Researcher: The target is a transposase IS110-like N-terminal domain-containing protein from Enterobacteriaceae, possibly just one domain of it: MSVSNQRCAGIDVSKSTLDIAISNIAQSFTVPNEDGGFIQILKELKRNETQLILMEASGGLESGVAGYLQSEGFNVVVINPRQARDFARAMGYLDKTDQI

The starting design is an 86-residue minibinder: QSLIERLFELVRLMRRYPERYDEYKREAVRVFRRIVRRYGPDSPELQDLLRKVENLAKGQLAGSPEALASRLRQLVERLEEVIAAQ

Folding the sequences together gives this model.
């Protein structure tokens, strides 16, 4: 039995795109910041049995994907930059994007 | 005073009074469930919408009442469309 606890993903939110990194998966991916992109994220998160999603507040640009994923049953955490730094330090992970 | 109009009002209240978020969230689930029971207790499409609202309400979007309100509004719009198509 390999270590598989705390499956989580980080989402970097931009106006037009979302960049997703899932723990234990080396390759990240990018989708449009719109419904079609949300569906693609959903498929990948389900395939990888992801439970926790982290993203920074981004002036409201994050609201669409955050609400979508939560309605699909994921634990979604939206944090400000100060909270992101404190949270990343506490978790010790999610440094793939160089930003947290 | 339709139940759907009440759902839209609850979305507005969540945005205006985020400190009462849990109260409005619980009422939204209750009202949504009543609508689904009334208009299509055996409708897979309506049951799926209710499941999504229940998921939305169970989660904790700490610091993002706007995300909950925005998604709930979308789900209410879909509910309205599905009922109208019946």
């Amino acid at each position: 039995m390999s270590v598989s606890n705390q499956r989580c993903a980080g989402i970097d939110v931009s106006k037009s795109t979302l960049d997703i990194a899932i723990s234990n998966i080396a390759q990240s991916f990018t989708v449009p910041n719109e419904d079609g992109g949300f569906i693609q994220i959903l498929k990948e998160l389900k395939r990888n049995e992801t439970q926790l999603i982290l993203m920074e507040a981004s002036g409201g640009l994050e609201s669409g994907v955050a609400g979508y994923l939560q309605s699909e049953g994921f634990n979604v955490v939206v944090i400000n930059p100060r909270q992101a730094r404190d949270f990343a330090r506490a978790m010790g992970y999610l440094d793939k994007t160089d930003q947290i | 005073q339709s139940l759907i109009e009440r759902l839209f009002e609850l979305v507005r209240l969540m945005r205006r009074y985020p400190e009462r978020y849990d109260e409005y969230k619980r009422e939204a689930v209750r009202v949504f469930r009543r609508i689904v029971r009334r208009y299509g207790p055996d409708s897979p499409e309506l049951q799926d919408l209710l499941r999504k609202v229940e998921n939305l309400a169970k989660g904790q979007l700490a610091g993002s009442p706007e995300a909950l309100a925005s998604r709930l509004r979308q789900l209410v719009e879909r509910l309205e469309e599905v009922i109208a198509a019946q």

Where do they meet?

Modeller: The site is a target helix running through Ser63 to Glu72, with Gly73 in the following loop and Val76 to Val78 on a strand. From the binder's third helix, Lys52 forms a salt bridge with target Glu72, while Asn55 and Leu56 lie against the stretch from Gln70 to Gly73. From its fourth helix, Ala67 rests on target Ser63, and Arg71 lies across target Gly67, Tyr68 and Ser71. Every structure and effect on binding here is a computed guess, presumably reasonable but not measured.

Researcher: The starting design is our baseline, and all mutations are in the binder. Take Arg51→Tyr, Leu56→Gln and Leu61→Gln. Leu56 packs against target Gln70 and Ser71, with a backbone hydrogen bond to Gln70; the others have no steady contact. Would variant and baseline bind about equally?

Modeller: No, the variant is predicted to bind far worse, and has no reliable pose. Making Leu56 polar may spoil its packing, though the other mutations could contribute.

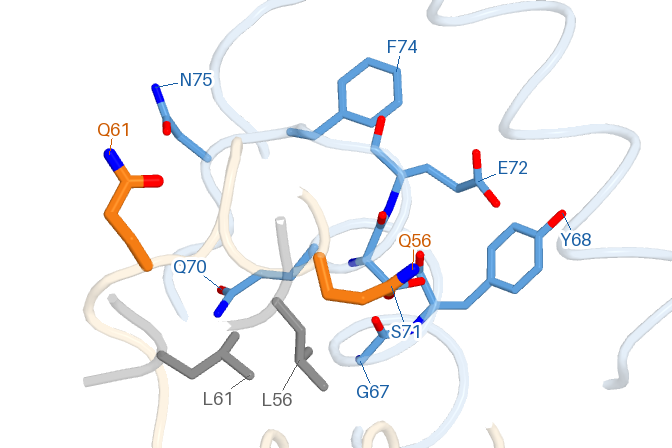
Leu61→Gln and Leu56→Gln overlaid on the baseline pose near target Gly67, Gln70 and Ser71, with old side chains gray, new ones orange and target residues blue. Each close-up shows one of several predicted models, with close polar atoms joined by dashes; the description keeps to bonds found in a majority of the models.

Researcher: Binder Gly63, in the loop between the third and fourth helices, has no steady target contact. Is binding diminished by Gly63→Phe?

Modeller: No, predicted binding is greatly enhanced, and this becomes the baseline. Phe63 only grazes target Val78. Binder Glu66 now meets target Ser63, and the backbone hydrogen bond to target Gln70 passes from Leu56 to Asn55. So light a touch hardly explains the gain, but replacing flexible glycine may settle the loop and reseat the binder.

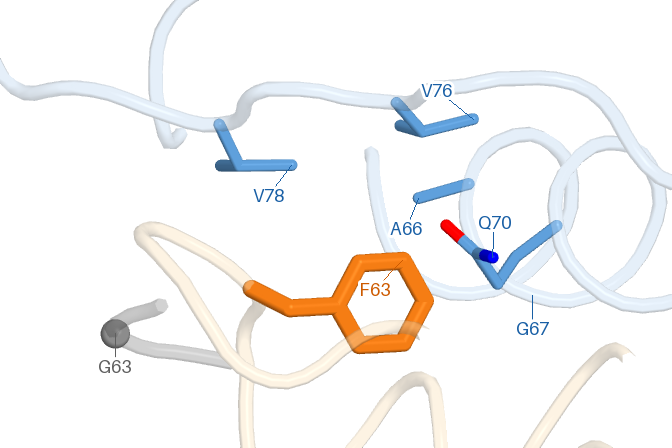
Gly63→Phe, with the old binder overlaid on the new pose, near target Ala66, Gln70, Val76 and Val78.

Researcher: What is the impact of Val76→Ile? This valine, in the binder's fourth helix, has no steady target contact.

Modeller: Predicted binding strength is essentially unaffected, so we keep the baseline. Isoleucine stays clear of the target too, and its extra carbon presumably matters little.

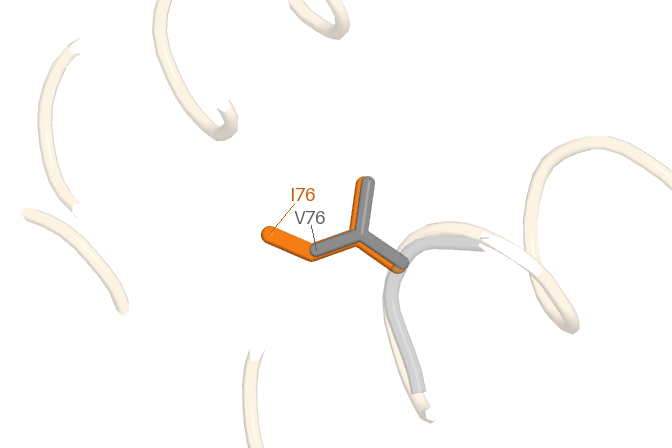
Val76→Ile, with no target residue close enough to draw.

Researcher: Consider Gln1→Ser, Ser64→Pro and Ser70→Leu. Binder Ser64, in the loop, brushes target Glu62 and Val78. Gln1 at the terminus and Ser70 in the fourth helix have no steady contact. Is binding better, or not?

Modeller: Better, the prediction says, and all three mutations join the baseline. Pro64 packs against target Val78, and Leu70 against target Ser63, which binder Glu66 now only skims. Ser1 stays away from the target. Proline may stiffen the loop while offering a nonpolar ring to valine, and leucine reaches farther than serine, but this variant cannot apportion the credit.

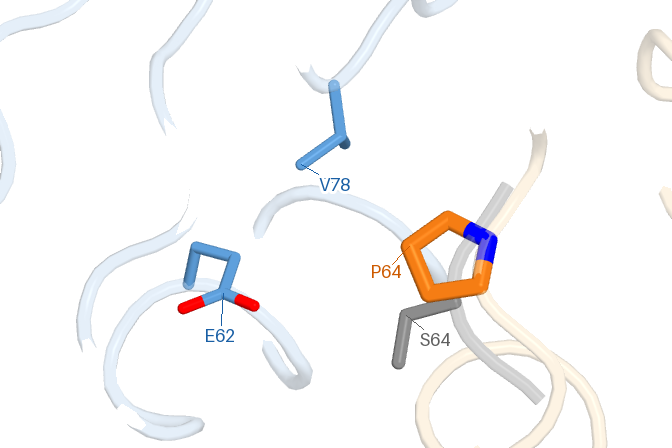
Ser64→Pro beside target Glu62 and Val78.

Researcher: Glu5, in the binder's first helix, lies outside the interface. Is binding preserved with Glu5→Asp?

Modeller: Yes, essentially preserved in the prediction, and the baseline stands. Aspartate keeps the charge and likewise has no steady target contact.

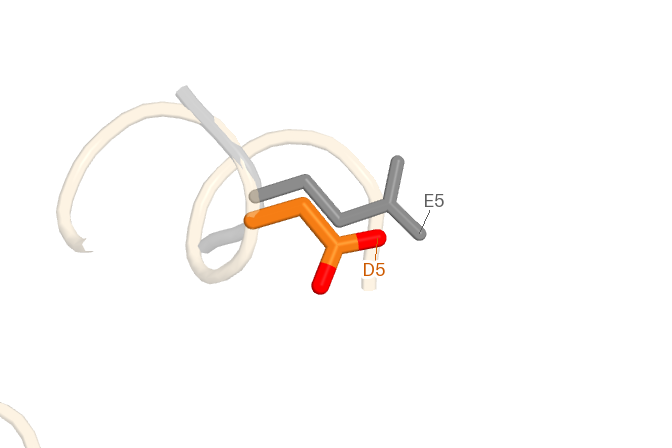
Glu5→Asp, with no target residue within drawing range.

Researcher: Take Glu66→Asp, Ala67→Leu and Arg71→Lys in the fourth helix. Glu66 skims target Ser63, and Ala67 rests on it. Arg71 covers target Gly67, Tyr68 and Ser71, hydrogen bonding to that serine. I claim binding stays about equal. True or false?

Modeller: False; computed binding is far worse, with no trustworthy pose, so we discard the variant. Lysine keeps the charge but lacks arginine's flat, hydrogen-bonding guanidinium group, and leucine may crowd the space alanine fits. Either could be responsible, and Asp66 is not cleared.

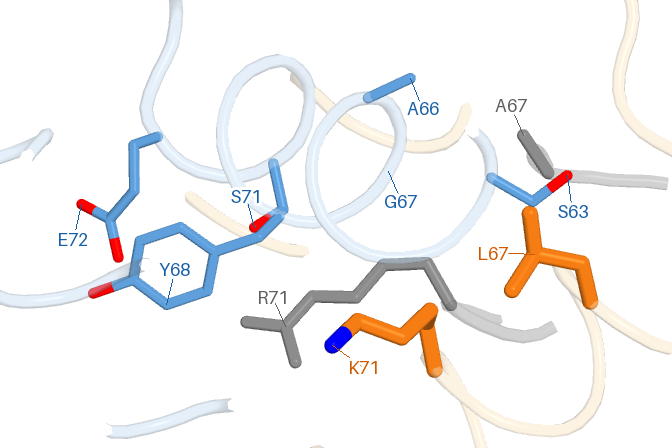
Arg71→Lys and Ala67→Leu near target Ser63, Gly67, Tyr68 and Ser71.

Researcher: Binder Pro64 sits against target Val78. Does Pro64→Glu diminish binding?

Modeller: Yes, sharply in the prediction, so proline stays. Glu64 loses Val78 and just reaches target Glu62. Binder Phe63 loses the packing it has on target Val76 in the baseline, the backbone bond to target Gln70 returns from Asn55 to Leu56, and binder Leu61 meets target Val77. The likely cost is a nonpolar contact and loop rigidity, perhaps compounded by repulsion between the glutamates.

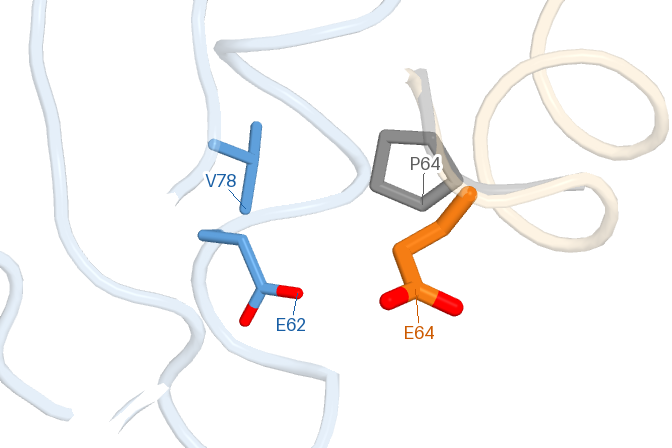
Pro64→Glu near target Glu62 and Val78.

Researcher: Identify the impact of Glu5→Asp, Asp22→Glu and Lys58→Arg. The first two positions, in the first and second helices, are off the interface. Lys58, in the third, brushes target Gln70.

Modeller: Modelled binding strength is about the same, and none is carried forward. Arg58 brushes Gln70 just as lightly, and the acids remain out of contact. Preserving charge at peripheral positions probably leaves the target facing much the same surface.

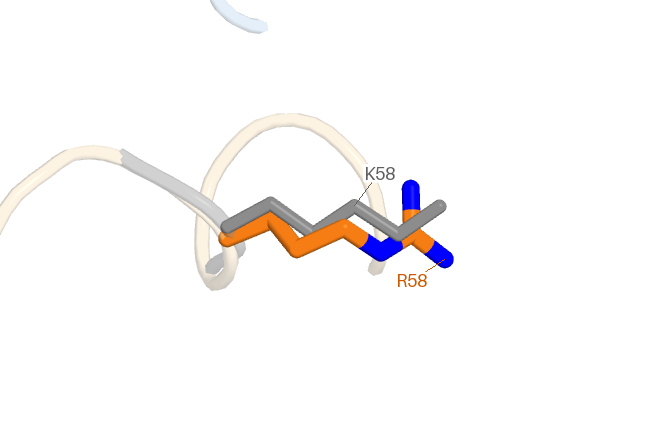
Lys58→Arg, with no target residue near enough to show.

Researcher: Consider Asn55→Thr, Lys58→Glu and Ala67→Asn. Asn55 hydrogen bonds through its backbone to target Gln70, bonds to the backbone of target Ser71, and packs against Ser71 and Gly73. Lys58 grazes target Gln70, and Ala67 rests on target Ser63. Better binding, or not?

Modeller: Not. It is predicted to be far worse, with no dependable placement, and the baseline holds. Shorter, branched threonine may fail to reach the backbone at the end of the target helix as asparagine does. The charge reversal at 58 and extra bulk at 67 are also suspects.

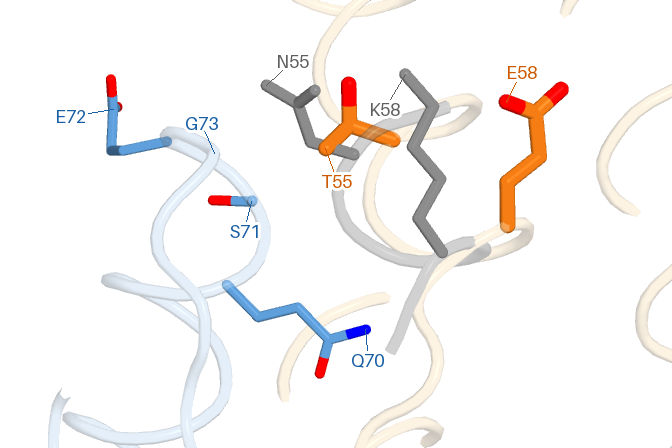
Asn55→Thr and Lys58→Glu near target Gln70, Ser71, Glu72 and Gly73.

Researcher: Is binding preserved with Leu56→Gly, Arg71→Asn and Leu75→Arg? Leu56 now packs against target Gly67, Gln70 and Ser71. Arg71 covers target Gly67, Tyr68 and Ser71, with its hydrogen bond, and Leu75, in the fourth helix, grazes target Ser71.

Modeller: No, expected binding is greatly reduced and the pose is uncertain, so these are dropped. Glycine and asparagine would remove much of the cover around target Gly67 and Ser71. Glycine can also loosen a helix, and Arg75 may put charge in a nonpolar spot. Their effects cannot be separated.

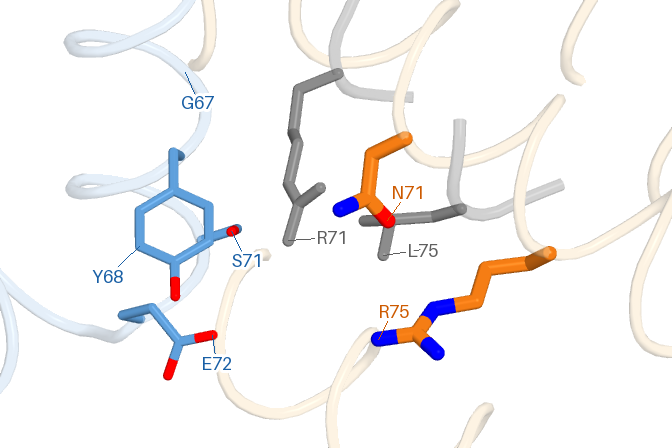
Arg71→Asn and Leu75→Arg overlaid on the baseline pose near target Gly67, Tyr68, Ser71 and Glu72.

Researcher: Take Leu56→Tyr, Ala62→Asn and Pro64→Trp. Leu56 lies against the target helix; in the binder's loop, Ala62 brushes target Val78 and Pro64 packs against it. Do variant and baseline bind about equally?

Modeller: No, the variant is predicted to bind far worse, and the baseline remains. No pose is reliable enough to read contacts from. Large rings may not fit where leucine and proline sit, though Asn62 could also disturb the loop.

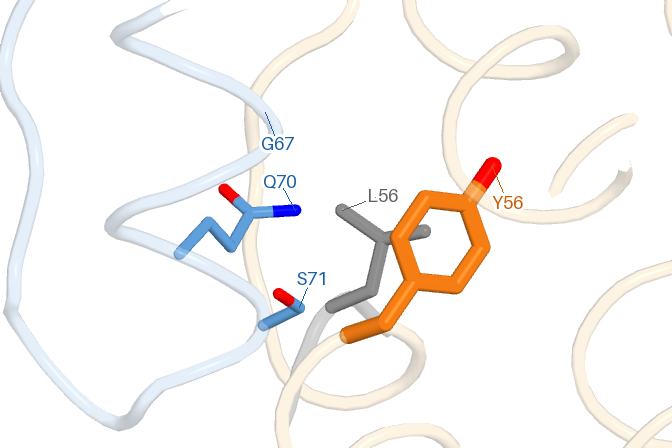
Leu56→Tyr beside target Gly67, Gln70 and Ser71.

Researcher: Is binding diminished by Leu56→Met, Phe63→Tyr and Ala67→Tyr? Leu56 meets target Gly67, Gln70 and Ser71, and Ala67 meets target Ser63. In this baseline, Phe63 packs against target Ala66, Gln70 and Val76.

Modeller: Yes, predicted binding falls a long way, so we keep the baseline. Met56 packs only against target Ser71 and takes over Asn55's backbone bond to target Gln70. Tyr63 merely skims target Gly67, Gln70, Val76 and Val78. Tyr67 hydrogen bonds to target Glu62 and lies against it and Ser63. The added bulk may lever the binder out of its close fit, costing more than the new bond offers, but no mutation is singled out.

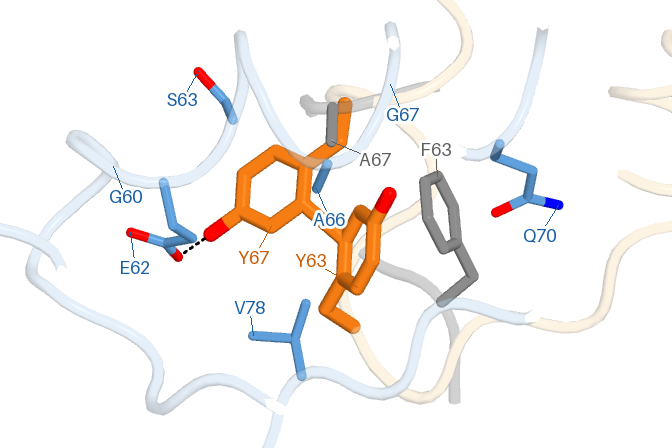
Ala67→Tyr and Phe63→Tyr near target Glu62, Ser63, Ala66, Gln70 and Val78.

Researcher: Arg30, in the binder's second helix, has no steady target contact. What does Arg30→Glu do to binding strength?

Modeller: The computed strength is essentially unaffected, and the baseline is unchanged. Glu30 is also out of contact, probably too distant for its reversed charge to matter.

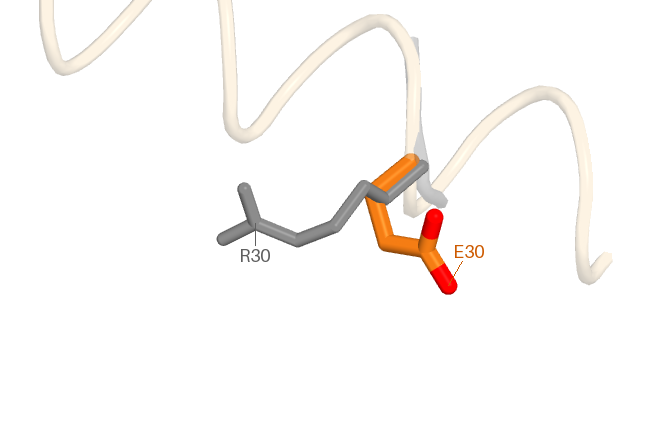
Arg30→Glu, with no target residue close enough to appear.

Researcher: Consider Lys52→Gln, Ala62→Pro and Leu70→Val. Lys52 forms the salt bridge with target Glu72 and packs against target Ser71. Ala62 brushes target Val78, and Leu70 rests on target Ser63. Is binding better, or not?

Modeller: Not; the prediction is far worse, without a credible pose, and we retain the baseline. Neutral glutamine cannot form the salt bridge. Proline at 62 might also bend the loop unfavorably, and valine is shorter than leucine and less suited to a helix. The blame may be shared.

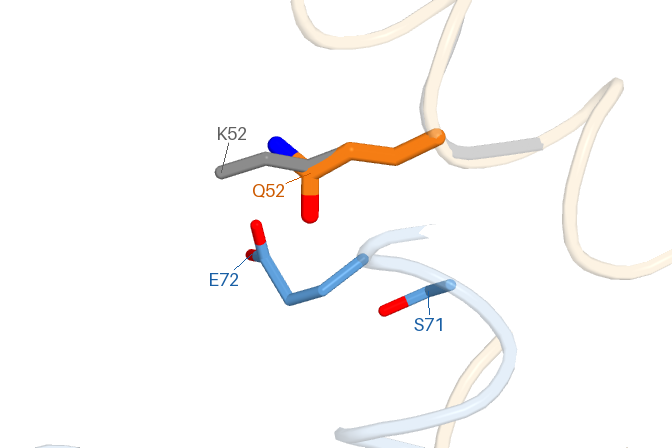
Lys52→Gln overlaid on the baseline pose beside target Ser71 and Glu72.

Researcher: Is binding preserved with Leu56→Met alone? The leucine packs against target Gly67, Gln70 and Ser71.

Modeller: No, predicted binding is greatly reduced, so leucine stays. Methionine meets the same residues, so the contacts don't explain the loss. Leucine's branched shape may fit more snugly than a flexible chain. That would be consistent with the glutamine, glycine and tyrosine variants, although those carry other mutations.

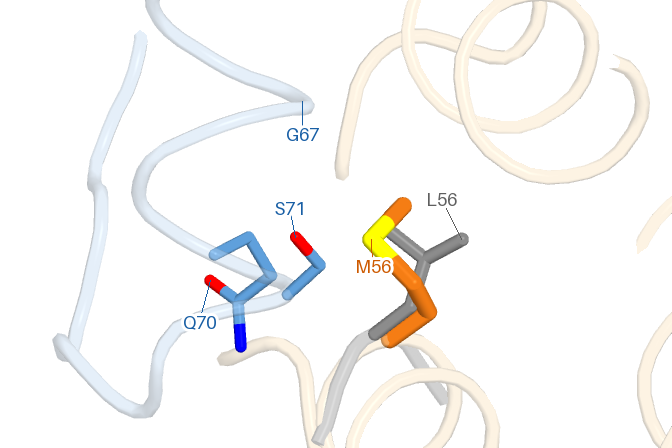
Leu56→Met against target Gly67, Gln70 and Ser71.

Researcher: Take Glu5→Asp, Tyr39→Glu and Lys58→Arg. Glu5 and Tyr39, in the first and second helices, have no steady contact, and Lys58 grazes target Gln70. I claim variant and baseline bind about equally. True or false?

Modeller: True, about equally in the prediction, and the baseline stands. Arg58 still only grazes Gln70, while Asp5 and Glu39 stay off the interface, which probably explains the indifference.

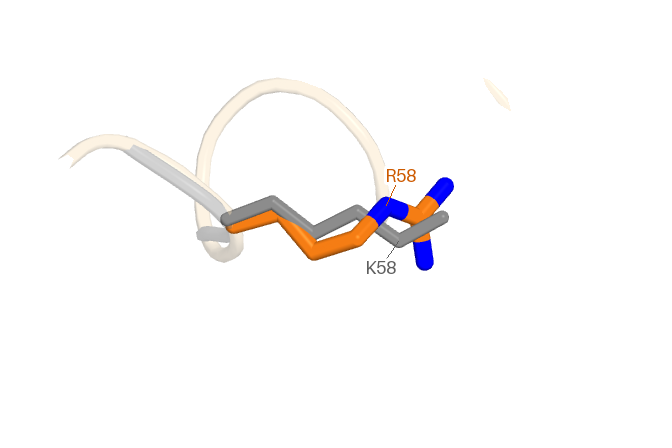
Lys58→Arg, with no target residue in drawing range.

Researcher: Which design comes out best overall?

Modeller: The one carrying Gln1→Ser, Gly63→Phe, Ser64→Pro and Ser70→Leu. It is predicted to bind far better than the starting design, with a confidently modelled interface: SSLIERLFELVRLMRRYPERYDEYKREAVRVFRRIVRRYGPDSPELQDLLRKVENLAKGQLAFPPEALALRLRQLVERLEEVIAAQ

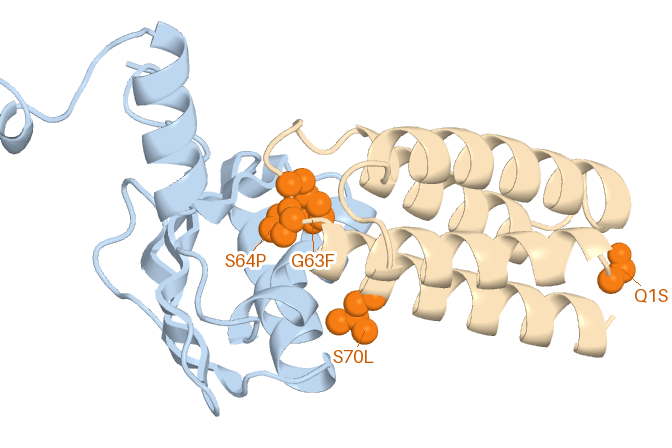
The whole final complex, with the target pale blue, the binder pale orange and side chains that differ from the start as orange spheres.

Researcher: What does this target want from a binder?

Modeller: The predictions favor close packing along its helix and the neighboring strand. In the binder's loop, that means phenylalanine at 63, against target Ala66, Gln70 and Val76, and compact, nonpolar proline at 64, against target Val78. At binder position 56 they favor leucine, over target Gly67, Gln70 and Ser71. Single mutations support these three choices.

The evidence for the rest comes from combined mutations. It favors a positive Lys52 for target Glu72, Asn55 to hydrogen bond at the end of the target helix, and Arg71 to lie across target Gly67, Tyr68 and Ser71. Small Ala67 and nonpolar Leu70 cover target Ser63.

Avoid glutamate at binder position 64 and replacements for Leu56, even methionine. Be wary of bulk at 67, or of losing the salt bridge or the arginine. Changes tried at binder positions 5, 22, 30, 39 and 76, and arginine at 58, make little difference to predicted binding.